Our target was a DUF192 domain-containing protein from Myxococcia: MRRALTLPVLCLAVWIPSCADGEVATRGRLLDREGDVQLELAITIADTEHTRQEGLRLHGPLGDGEALLLVFPNEGTVCITNAGVPFPIDVVFVSSSGLVAAVEPHIPADAPGPFCHPHTAMALELPWDTLRPLNYWKLELF

We began with this 76-residue minibinder: SEAELRAEARRILARAVREHPEEVADALGPEALELIIDPDDEDADAQVRIAVSWIYKGLKENGGRISLEEALDVLR

Predicted structure:
Amino acid sequence: MRRALTLPVLCLAVWIPSCADGEVATRGRLLDREGDVQLELAITIADTEHTRQEGLRLHGPLGDGEALLLVFPNEGTVCITNAGVPFPIDVVFVSSSGLVAAVEPHIPADAPGPFCHPHTAMALELPWDTLRPLNYWKLELF
Amino acid sequence: SEAELRAEARRILARAVREHPEEVADALGPEALELIIDPDDEDADAQVRIAVSWIYKGLKENGGRISLEEALDVLR
């Protein structure tokens, strides 16, 4: 007679991909037009309405090489705000194909915006002064 | 205002394209030379929007004024 495993699911809850997906720091990079890597990133994904709306207010400050990626269900005009965030940031707006559509360097702490750009499906929030006037062409996730 | 500074940034970029086309092409790619730069067009091509954002940052951080050469340096 088979016995069901009744062990506490402490470690087994971690095996659920949704937990890893909901809190996974995926890896990403920004490439230039020639395909050279300009930034390497550890990315936290915010892909629900709630996580997008809370953004960095709940996440807290980003360290060097860290980013928050807001993922929207459809490509279109995306607006972001830094209201309620007590530190400044840089933002990259990215199309559904991964191409950089816009940048907003030096968004101040608590800036209400909105900062809106068309042709966008994702907004990559970075530590303040991370961006350089380099050719940022594409975001890759891996 | 932010809108006035962004409109000024668009005008500066339009001038850079007209007067220094090789430098703009080096910075933004050759497609940038064929782009329509309208101070009131918020739905411009991505290369235009990116360049405008960098020039806007330069304007904001320099009291609302930069020279054409400073704008070209920001794009480099």
């Amino acid at each position: 007679m088979r016995r069901a495993l009744t062990l506490p699911v402490l470690c087994l809850a971690v095996w659920i991909p949704s937990c890893a997906d909901g809190e996974v720091a995926t890896r990403g990079r920004l490439l230039d037009r020639e395909g050279d890597v300009q930034l390497e990133l550890a990315i936290t994904i915010a892909d629900t309405e709630h996580t997008r709306q809370e953004g960095l207010r709940l996440h807290g400050p980003l360290g060097d090489g860290e980013a928050l990626l807001l993922v929207f269900p459809n490509e279109g005009t995306v607006c972001i705000t830094n209201a309620g965030v007590p530190f400044p940031i840089d933002v990259v707006f990215v199309s559904s194909s991964g191409l950089v559509a816009a940048v907003e360097p030096h968004i101040p702490a608590d800036a209400p915006g909105p900062f809106c750009h068309p042709h966008t499906a994702m907004a990559l929030e970075l530590p303040w002064d991370t961006l350089r006037p380099l050719n940022y062409w594409k975001l890759e996730l891996f | 205002s932010e809108a006035e500074l962004r409109a000024e940034a668009r005008r500066i970029l339009a001038r850079a394209v007209r007067e220094h086309p090789e430098e703009v092409a080096d910075a933004l790619g050759p497609e940038a030379l064929e782009l329509i730069i309208d101070p009131d067009d918020e739905d411009a091509d991505a290369q235009v929007r990116i360049a405008v954002s960098w020039i806007y940052k330069g304007l904001k951080e320099n009291g609302g004024r930069i020279s054409l050469e400073e704008a070209l340096d920001v794009l480099r």

The site centred on a target strand running from Ala101 to Glu104, with Pro105, His106 and a loop around Pro133 nearby. The binder's fourth helix lay against it, presenting Ala46, Arg49, Ile50, Ser53, Trp54 and Lys57, while its first helix supplied Arg6 for a salt bridge to target Glu104. All structures and changes in binding were computed, not measured.

## Positions 47, 57, 74 and 76

The first variant had proline in place of Gln47, leucine in place of Lys57, alanine in place of Val74 and lysine in place of Arg76. Computed binding went up, making this our reference, the design to build on and compare against.

Leu57 rested on target Pro105 and His106 as lysine had, perhaps suiting those rings better without a charge. The other positions hardly met the target, but no mutation could be credited alone.

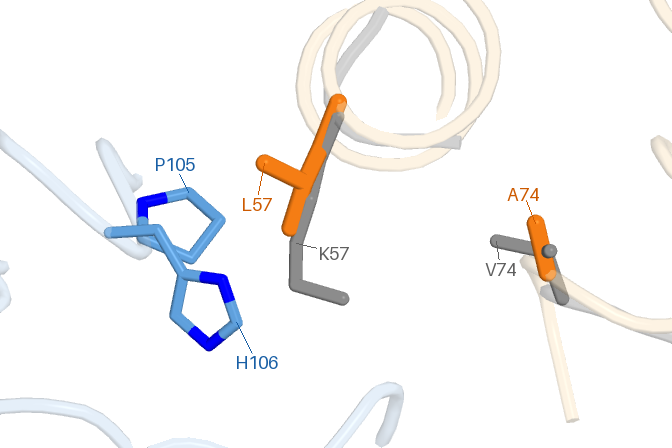
Leucine in place of Lys57 and alanine in place of Val74, with old side chains gray, new ones orange, and target Pro105 and His106 blue. Dashes in these pictures mark polar contacts in a single prediction; some don't hold up in repeat predictions, and the text doesn't count them.

## Positions 46 and 76

With glutamate in place of Ala46 and arginine in place of Lys76, predicted affinity decreased sharply. Position 46 still sat against target Ala101, and position 76 still grazed target Pro133. A larger, charged side chain may have fitted poorly against that alanine.

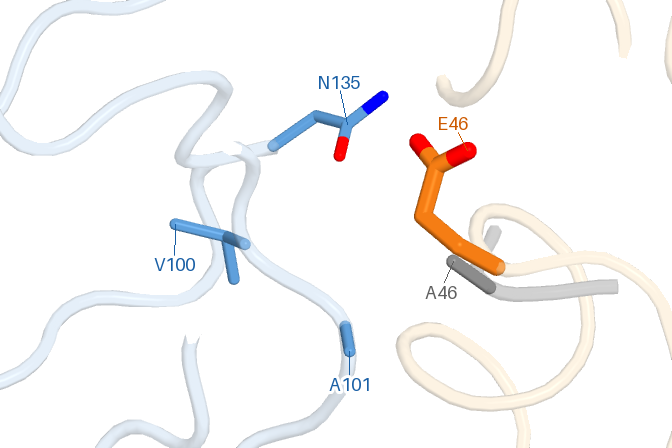
Glutamate in place of Ala46, beside target Val100, Ala101 and Asn135.

## Position 28

Lysine in place of Leu28, in the second helix, was predicted to be strongly deleterious. The variant could not be placed reliably on the target. Leu28 had no stable target contact in the reference, so the charge may instead have disturbed the binder's own packing.

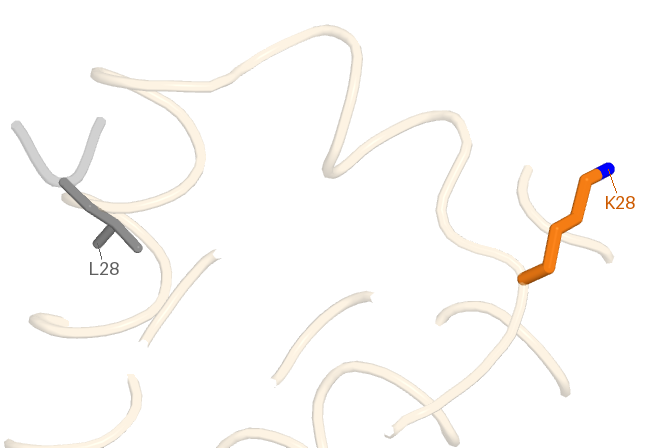
Lysine in place of Leu28, superimposed on the reference pose, with no target residue close enough to draw.

## Positions 45 and 56

Next came proline in place of Asp45 and valine in place of Tyr56. Predicted affinity increased, and both mutations were kept.

Neither position engaged the target steadily, before or after, and binder Glu61 lost its hydrogen bond to target His106. The contacts therefore did not explain the gain, though proline might have stiffened the loop entering the fourth helix.

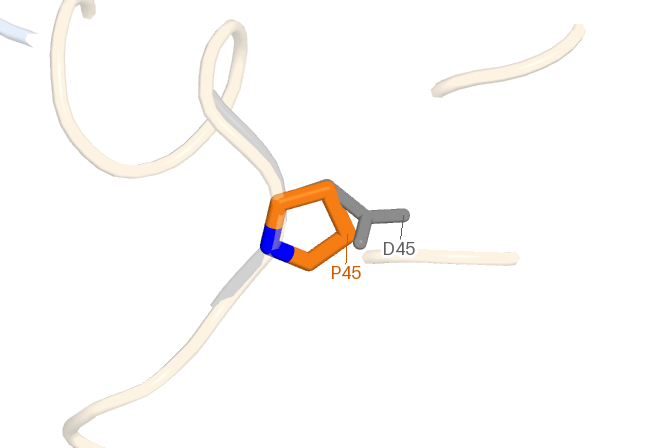
Proline in place of Asp45, with no target residue within drawing range.

## Positions 50 and 51

With leucine in place of Ile50 and arginine in place of Ala51, computed binding went down steeply. Ile50 had nestled against target Ala102 and Leu134, and Ala51 had brushed the latter. The new complex was uncertain, but altered branching or a bulky charge could have spoiled this nonpolar fit.

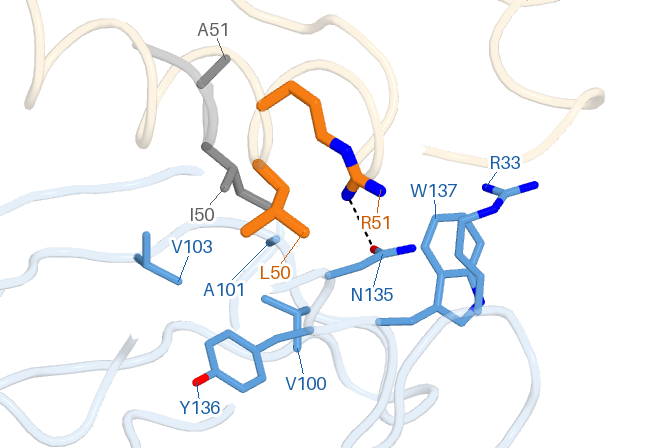
Leucine in place of Ile50 and arginine in place of Ala51, with target residues including Val100, Ala101 and Val103.

## Positions 28, 57, 74 and 75

This variant combined tyrosine in place of Leu28, asparagine in place of Leu57, phenylalanine in place of Ala74 and threonine in place of Leu75. Predicted affinity decreased greatly, and no dependable complex emerged. In the reference, Leu28 and Leu75 lay against target Leu134, and Leu57 against target Pro105 and His106. Replacing these leucines together plausibly disrupted hydrophobic packing.

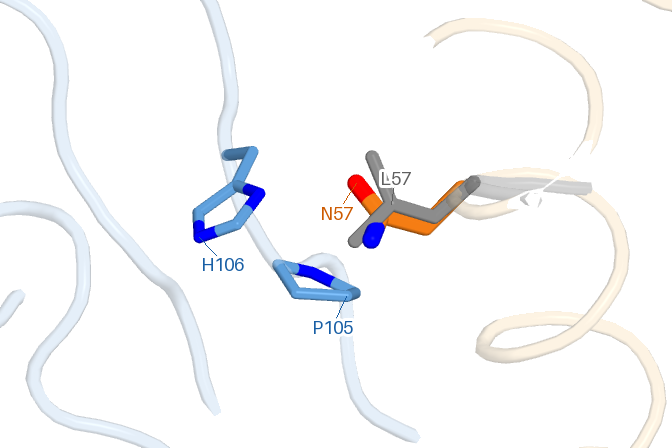
Asparagine in place of Leu57, beside target Pro105 and His106.

## Positions 46 and 61

Isoleucine in place of Ala46, with aspartate in place of Glu61, was predicted to be highly deleterious. Ile46 only skimmed target Val100 and Ala101, and Asp61 lost touch with target His106. Binder Arg6, Arg49 and Ile50 also lost contacts with target Glu104, Pro118 and Ala102, respectively, suggesting that extra bulk had displaced the helix.

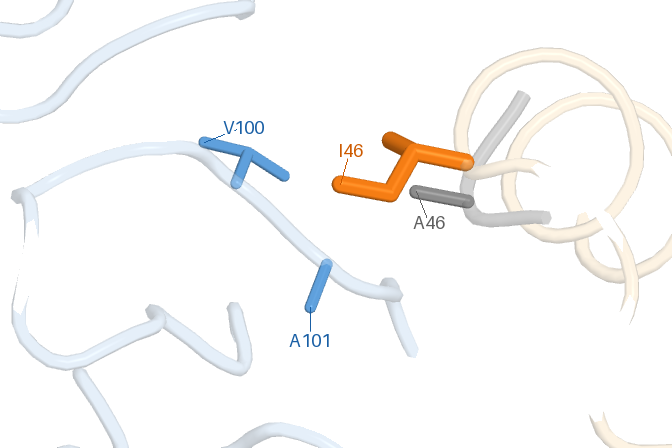
Isoleucine in place of Ala46, beside target Val100 and Ala101.

## Positions 46, 54, 61 and 74

Here we had valine in place of Ala46, leucine in place of both Trp54 and Glu61, and valine in place of Ala74. Computed binding went far down, leaving the binder's placement uncertain. Trp54 had spanned target Val103, Pro105 and Leu131 through Pro133. Leucine probably could not cover that surface, although the other mutations may have contributed.

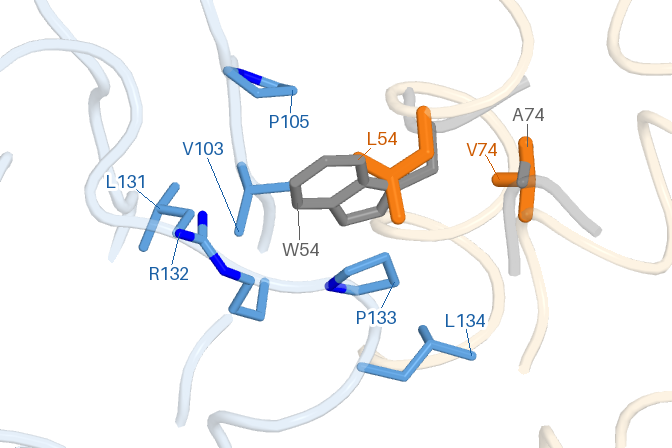
Leucine in place of Trp54 and valine in place of Ala74, superimposed on the reference pose, with target Val103, Pro105 and Leu131 through Leu134.

## Positions 46 and 57

Asparagine in place of Ala46 and serine in place of Leu57 brought a large decrease in predicted affinity. Asn46 traded packing against target Ala101 for a hydrogen bond to the backbone of target Val100, while Ser57 reached target Pro105 but not His106. Binder Arg6 also lost its salt bridge. The new bond apparently could not repay these losses.

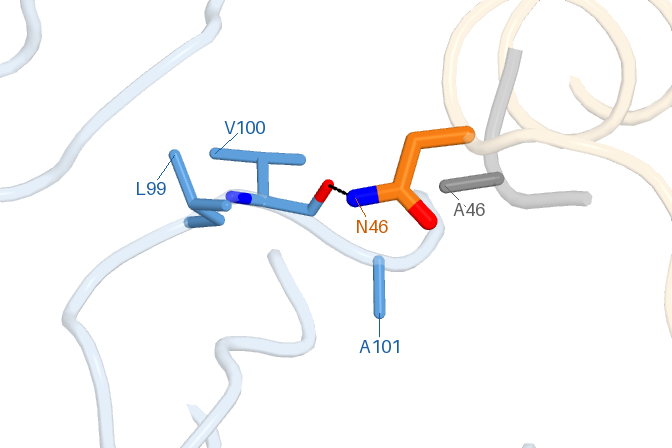
Asparagine in place of Ala46, beside target Leu99, Val100 and Ala101.

## Position 27

Phenylalanine in place of Ala27 was predicted to be beneficial, and this variant became the reference.

From the second helix, alanine had only just reached target Leu134. Phenylalanine lay across target Pro133, Leu134 and Asn135, with a backbone hydrogen bond to Asn135. Elsewhere, binder Ile50 gained contact with target Val100, while Leu28 and Arg49 stopped packing against target Leu134 and Pro118, respectively. This mutation came alone, so it earned the credit, most likely because the ring covered loop surface that a methyl group had left open.

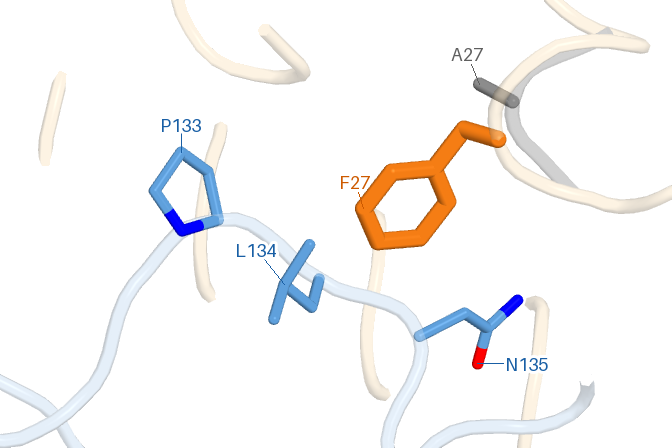
Phenylalanine in place of Ala27, beside target Pro133, Leu134 and Asn135.

## Positions 6 and 75

With phenylalanine in place of both Arg6 and Leu75, computed binding went down sharply. The salt bridge to target Glu104 gave way to a glancing contact. Position 75 stayed at the fringe of target Pro133, and binder Phe27 lost its packing there. Removing the charge pair was a likely cost.

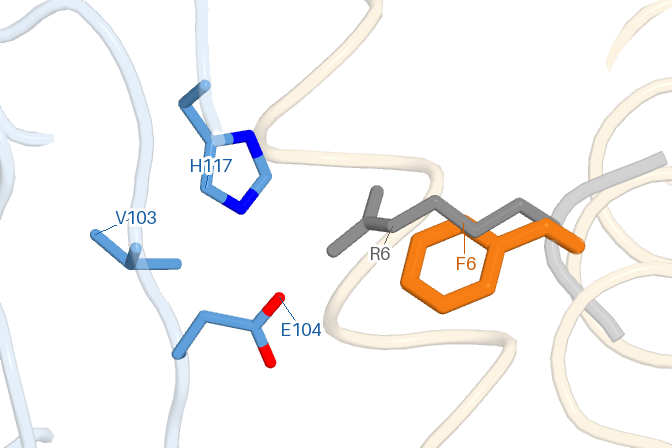
Phenylalanine in place of Arg6, beside target Val103, Glu104 and His117.

## Positions 46 and 61 again

Leucine in place of Ala46, alongside glutamine in place of Glu61, greatly decreased predicted affinity. There was no trustworthy complex to inspect. Since Glu61 had only grazed target His106, crowding where Ala46 had met target Ala101 seemed the likelier cause.

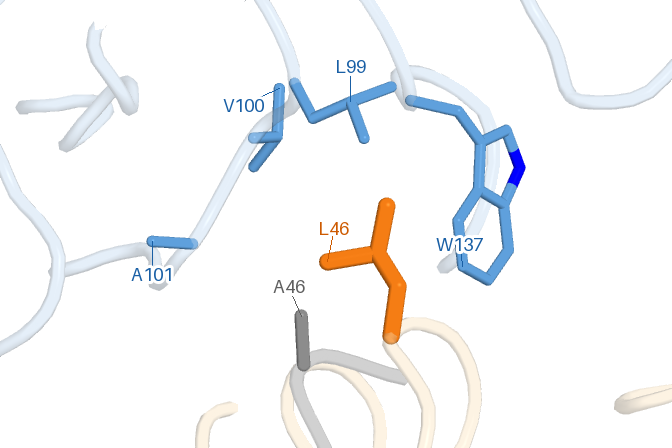
Leucine in place of Ala46, beside target Leu99, Val100, Ala101 and Trp137.

## Positions 46 and 74

Glutamate in place of Ala46 returned, now with isoleucine in place of Ala74, and the pair was predicted to be severely deleterious. Both positions kept their contacts, but binder Phe27 no longer rested on target Pro133 or Leu134. Accommodating the larger side chains may have loosened the fit elsewhere.

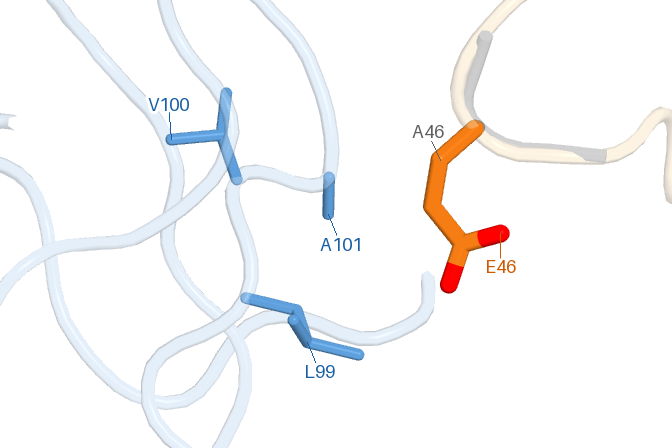
Glutamate in place of Ala46, beside target Leu99, Val100 and Ala101.

## Positions 37 and 57

With valine in place of Ile37 and glutamate in place of Leu57, computed binding went down. Loop position 37 had no lasting target contact either way. Glu57 kept the packing against target Pro105 and His106 and added a hydrogen bond to the histidine. Stripping water from a carboxylate may have cost more than that bond returned.

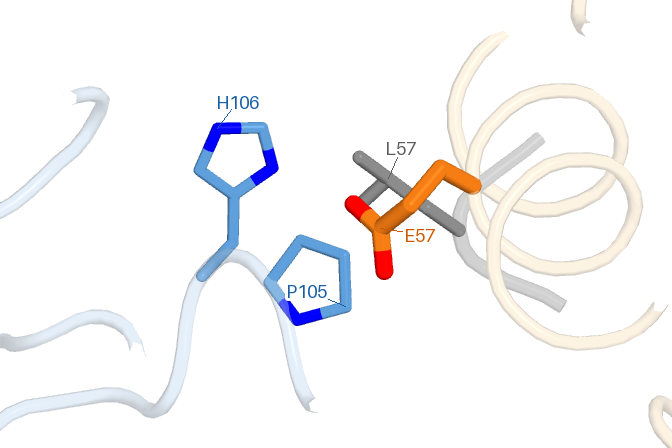
Glutamate in place of Leu57, beside target Pro105 and His106.

## Position 49

Tyrosine in place of Arg49 decreased predicted affinity steeply. Arginine had hydrogen-bonded to the backbone of target Ala101, whereas tyrosine leaned on target Ala102 and Pro118. With no other mutation involved, this suggested that ring packing was a poor substitute for arginine's reach and hydrogen bonding.

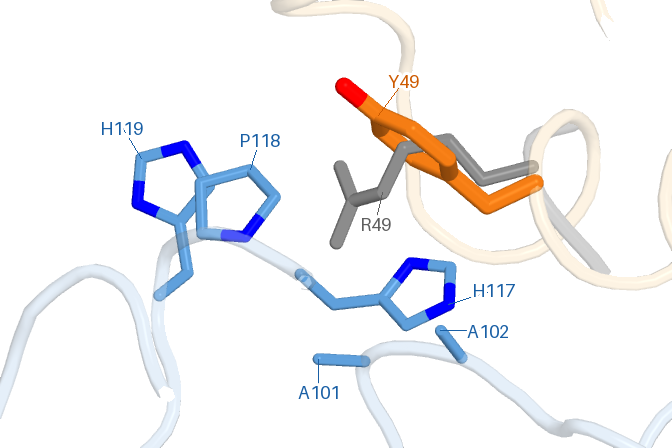
Tyrosine in place of Arg49, with target Ala101, Ala102 and His117 through His119.

## Positions 27, 49, 53 and 54

This variant carried glutamate in place of Phe27, methionine in place of Arg49, glutamine in place of Ser53 and tyrosine in place of Trp54. Computed binding went down heavily, and its orientation was unresolved. Phe27 and Trp54 had covered the target's Pro133 loop, while Arg49 and Ser53 had hydrogen-bonded to the target backbone at Ala101 and Val103. Any of these replacements could have mattered.

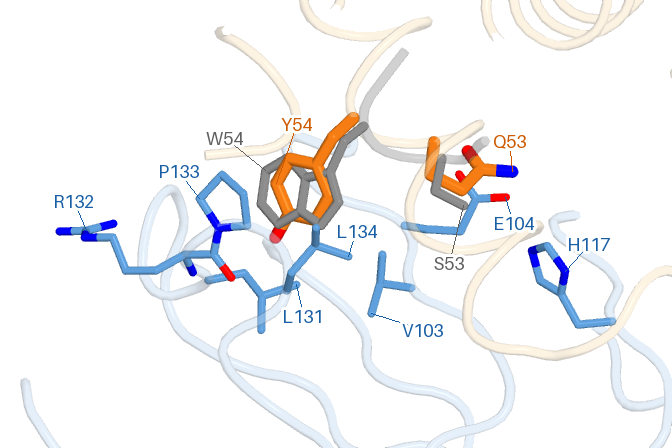
Tyrosine in place of Trp54 and glutamine in place of Ser53, with target Val103, Glu104, His117 and Leu131 through Leu134.

## Positions 46, 61, 74 and 75

Serine in place of Ala46, proline in place of Glu61, lysine in place of Ala74 and histidine in place of Leu75 were together predicted to be strongly deleterious. No reliable arrangement emerged. Only Ala46 had made more than light target contact, but proline in the fourth helix or polar residues in the fifth might also have unsettled the fold.

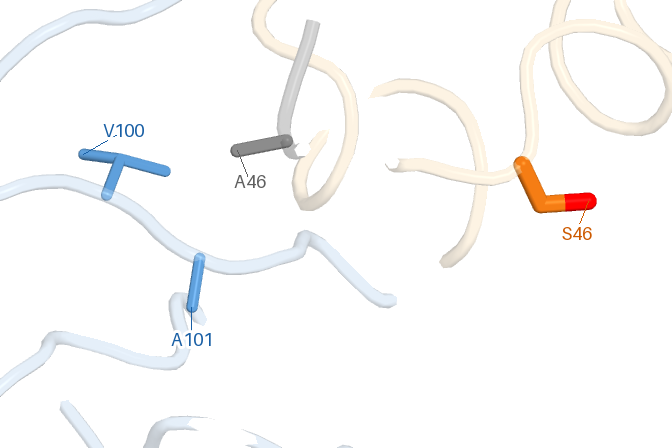
Serine in place of Ala46, superimposed on the reference pose, beside target Val100 and Ala101.

## Positions 6 and 74

With tryptophan in place of Arg6 and valine in place of Ala74, predicted affinity decreased. Trp6 lay against target Glu104 and His117 but could not form the salt bridge. Position 74 still brushed target Pro133, while binder Phe27 lost its packing there. Aromatic contact seemingly did not make up for the charge pair.

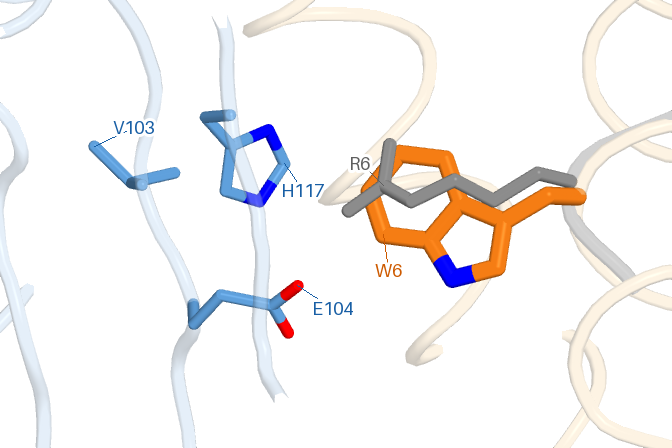
Tryptophan in place of Arg6, beside target Val103, Glu104 and His117.

## Positions 27 and 28

Tryptophan in place of Phe27 and isoleucine in place of Leu28 sent computed binding down. Trp27 retained phenylalanine's contacts and added a hydrogen bond to the backbone of target Pro133. Position 28 remained peripheral, now grazing target Arg33 as well as Asn135. These contacts did not account for the loss.

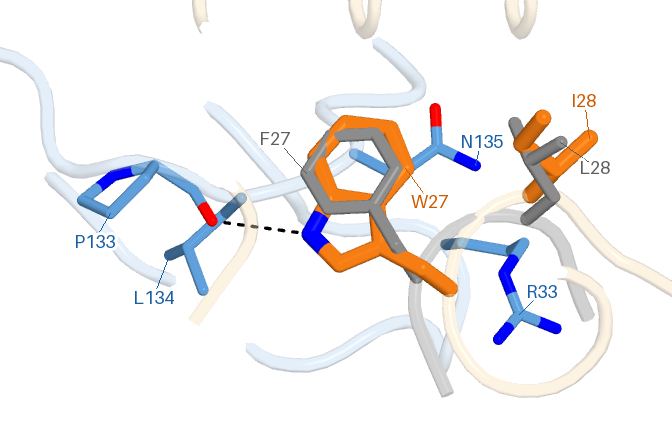
Tryptophan in place of Phe27 and isoleucine in place of Leu28, with target Arg33 and Pro133 through Asn135.

## The design and its target

The best design overall was the variant that introduced Phe27, which also carried Pro45, Pro47, Val56, Leu57, Ala74 and Lys76. Its computed binding was far above that of the starting design, and its interface was confidently predicted.

Its sequence was: SEAELRAEARRILARAVREHPEEVADFLGPEALELIIDPDDEDAPAPVRIAVSWIVLGLKENGGRISLEEALDALK

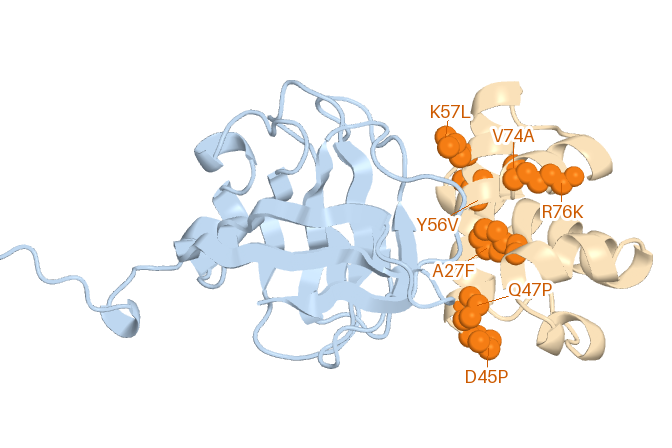
The whole final complex, with the target pale blue, the binder pale orange and side chains that differ from the start as orange spheres.

So what did this target want? Along its strand, the predictions favored a close-fitting helix, with binder Arg49 and Ser53 hydrogen-bonding to the target backbone and Ile50 covering target Val100 and Ala102. They favored a small alanine at binder position 46: every variant replacing it fared much worse, although each carried other mutations too.

On the target's loops, they favored hydrophobic side chains: binder Phe27 across Pro133 through Asn135, binder Trp54 between Pro105 and the Pro133 loop, and binder Leu57 against Pro105 and His106. They also favored a positive charge at binder position 6, opposite target Glu104. Of these preferences, only Phe27 and Arg49 were isolated by single mutations.

The predictions argued against bulk at binder position 46, lysine at 28, polar residues at 57, and aromatic rings replacing the arginines at 6 and 49. Nor did an added hydrogen bond ensure higher predicted affinity, since the fit around it seemed to matter more.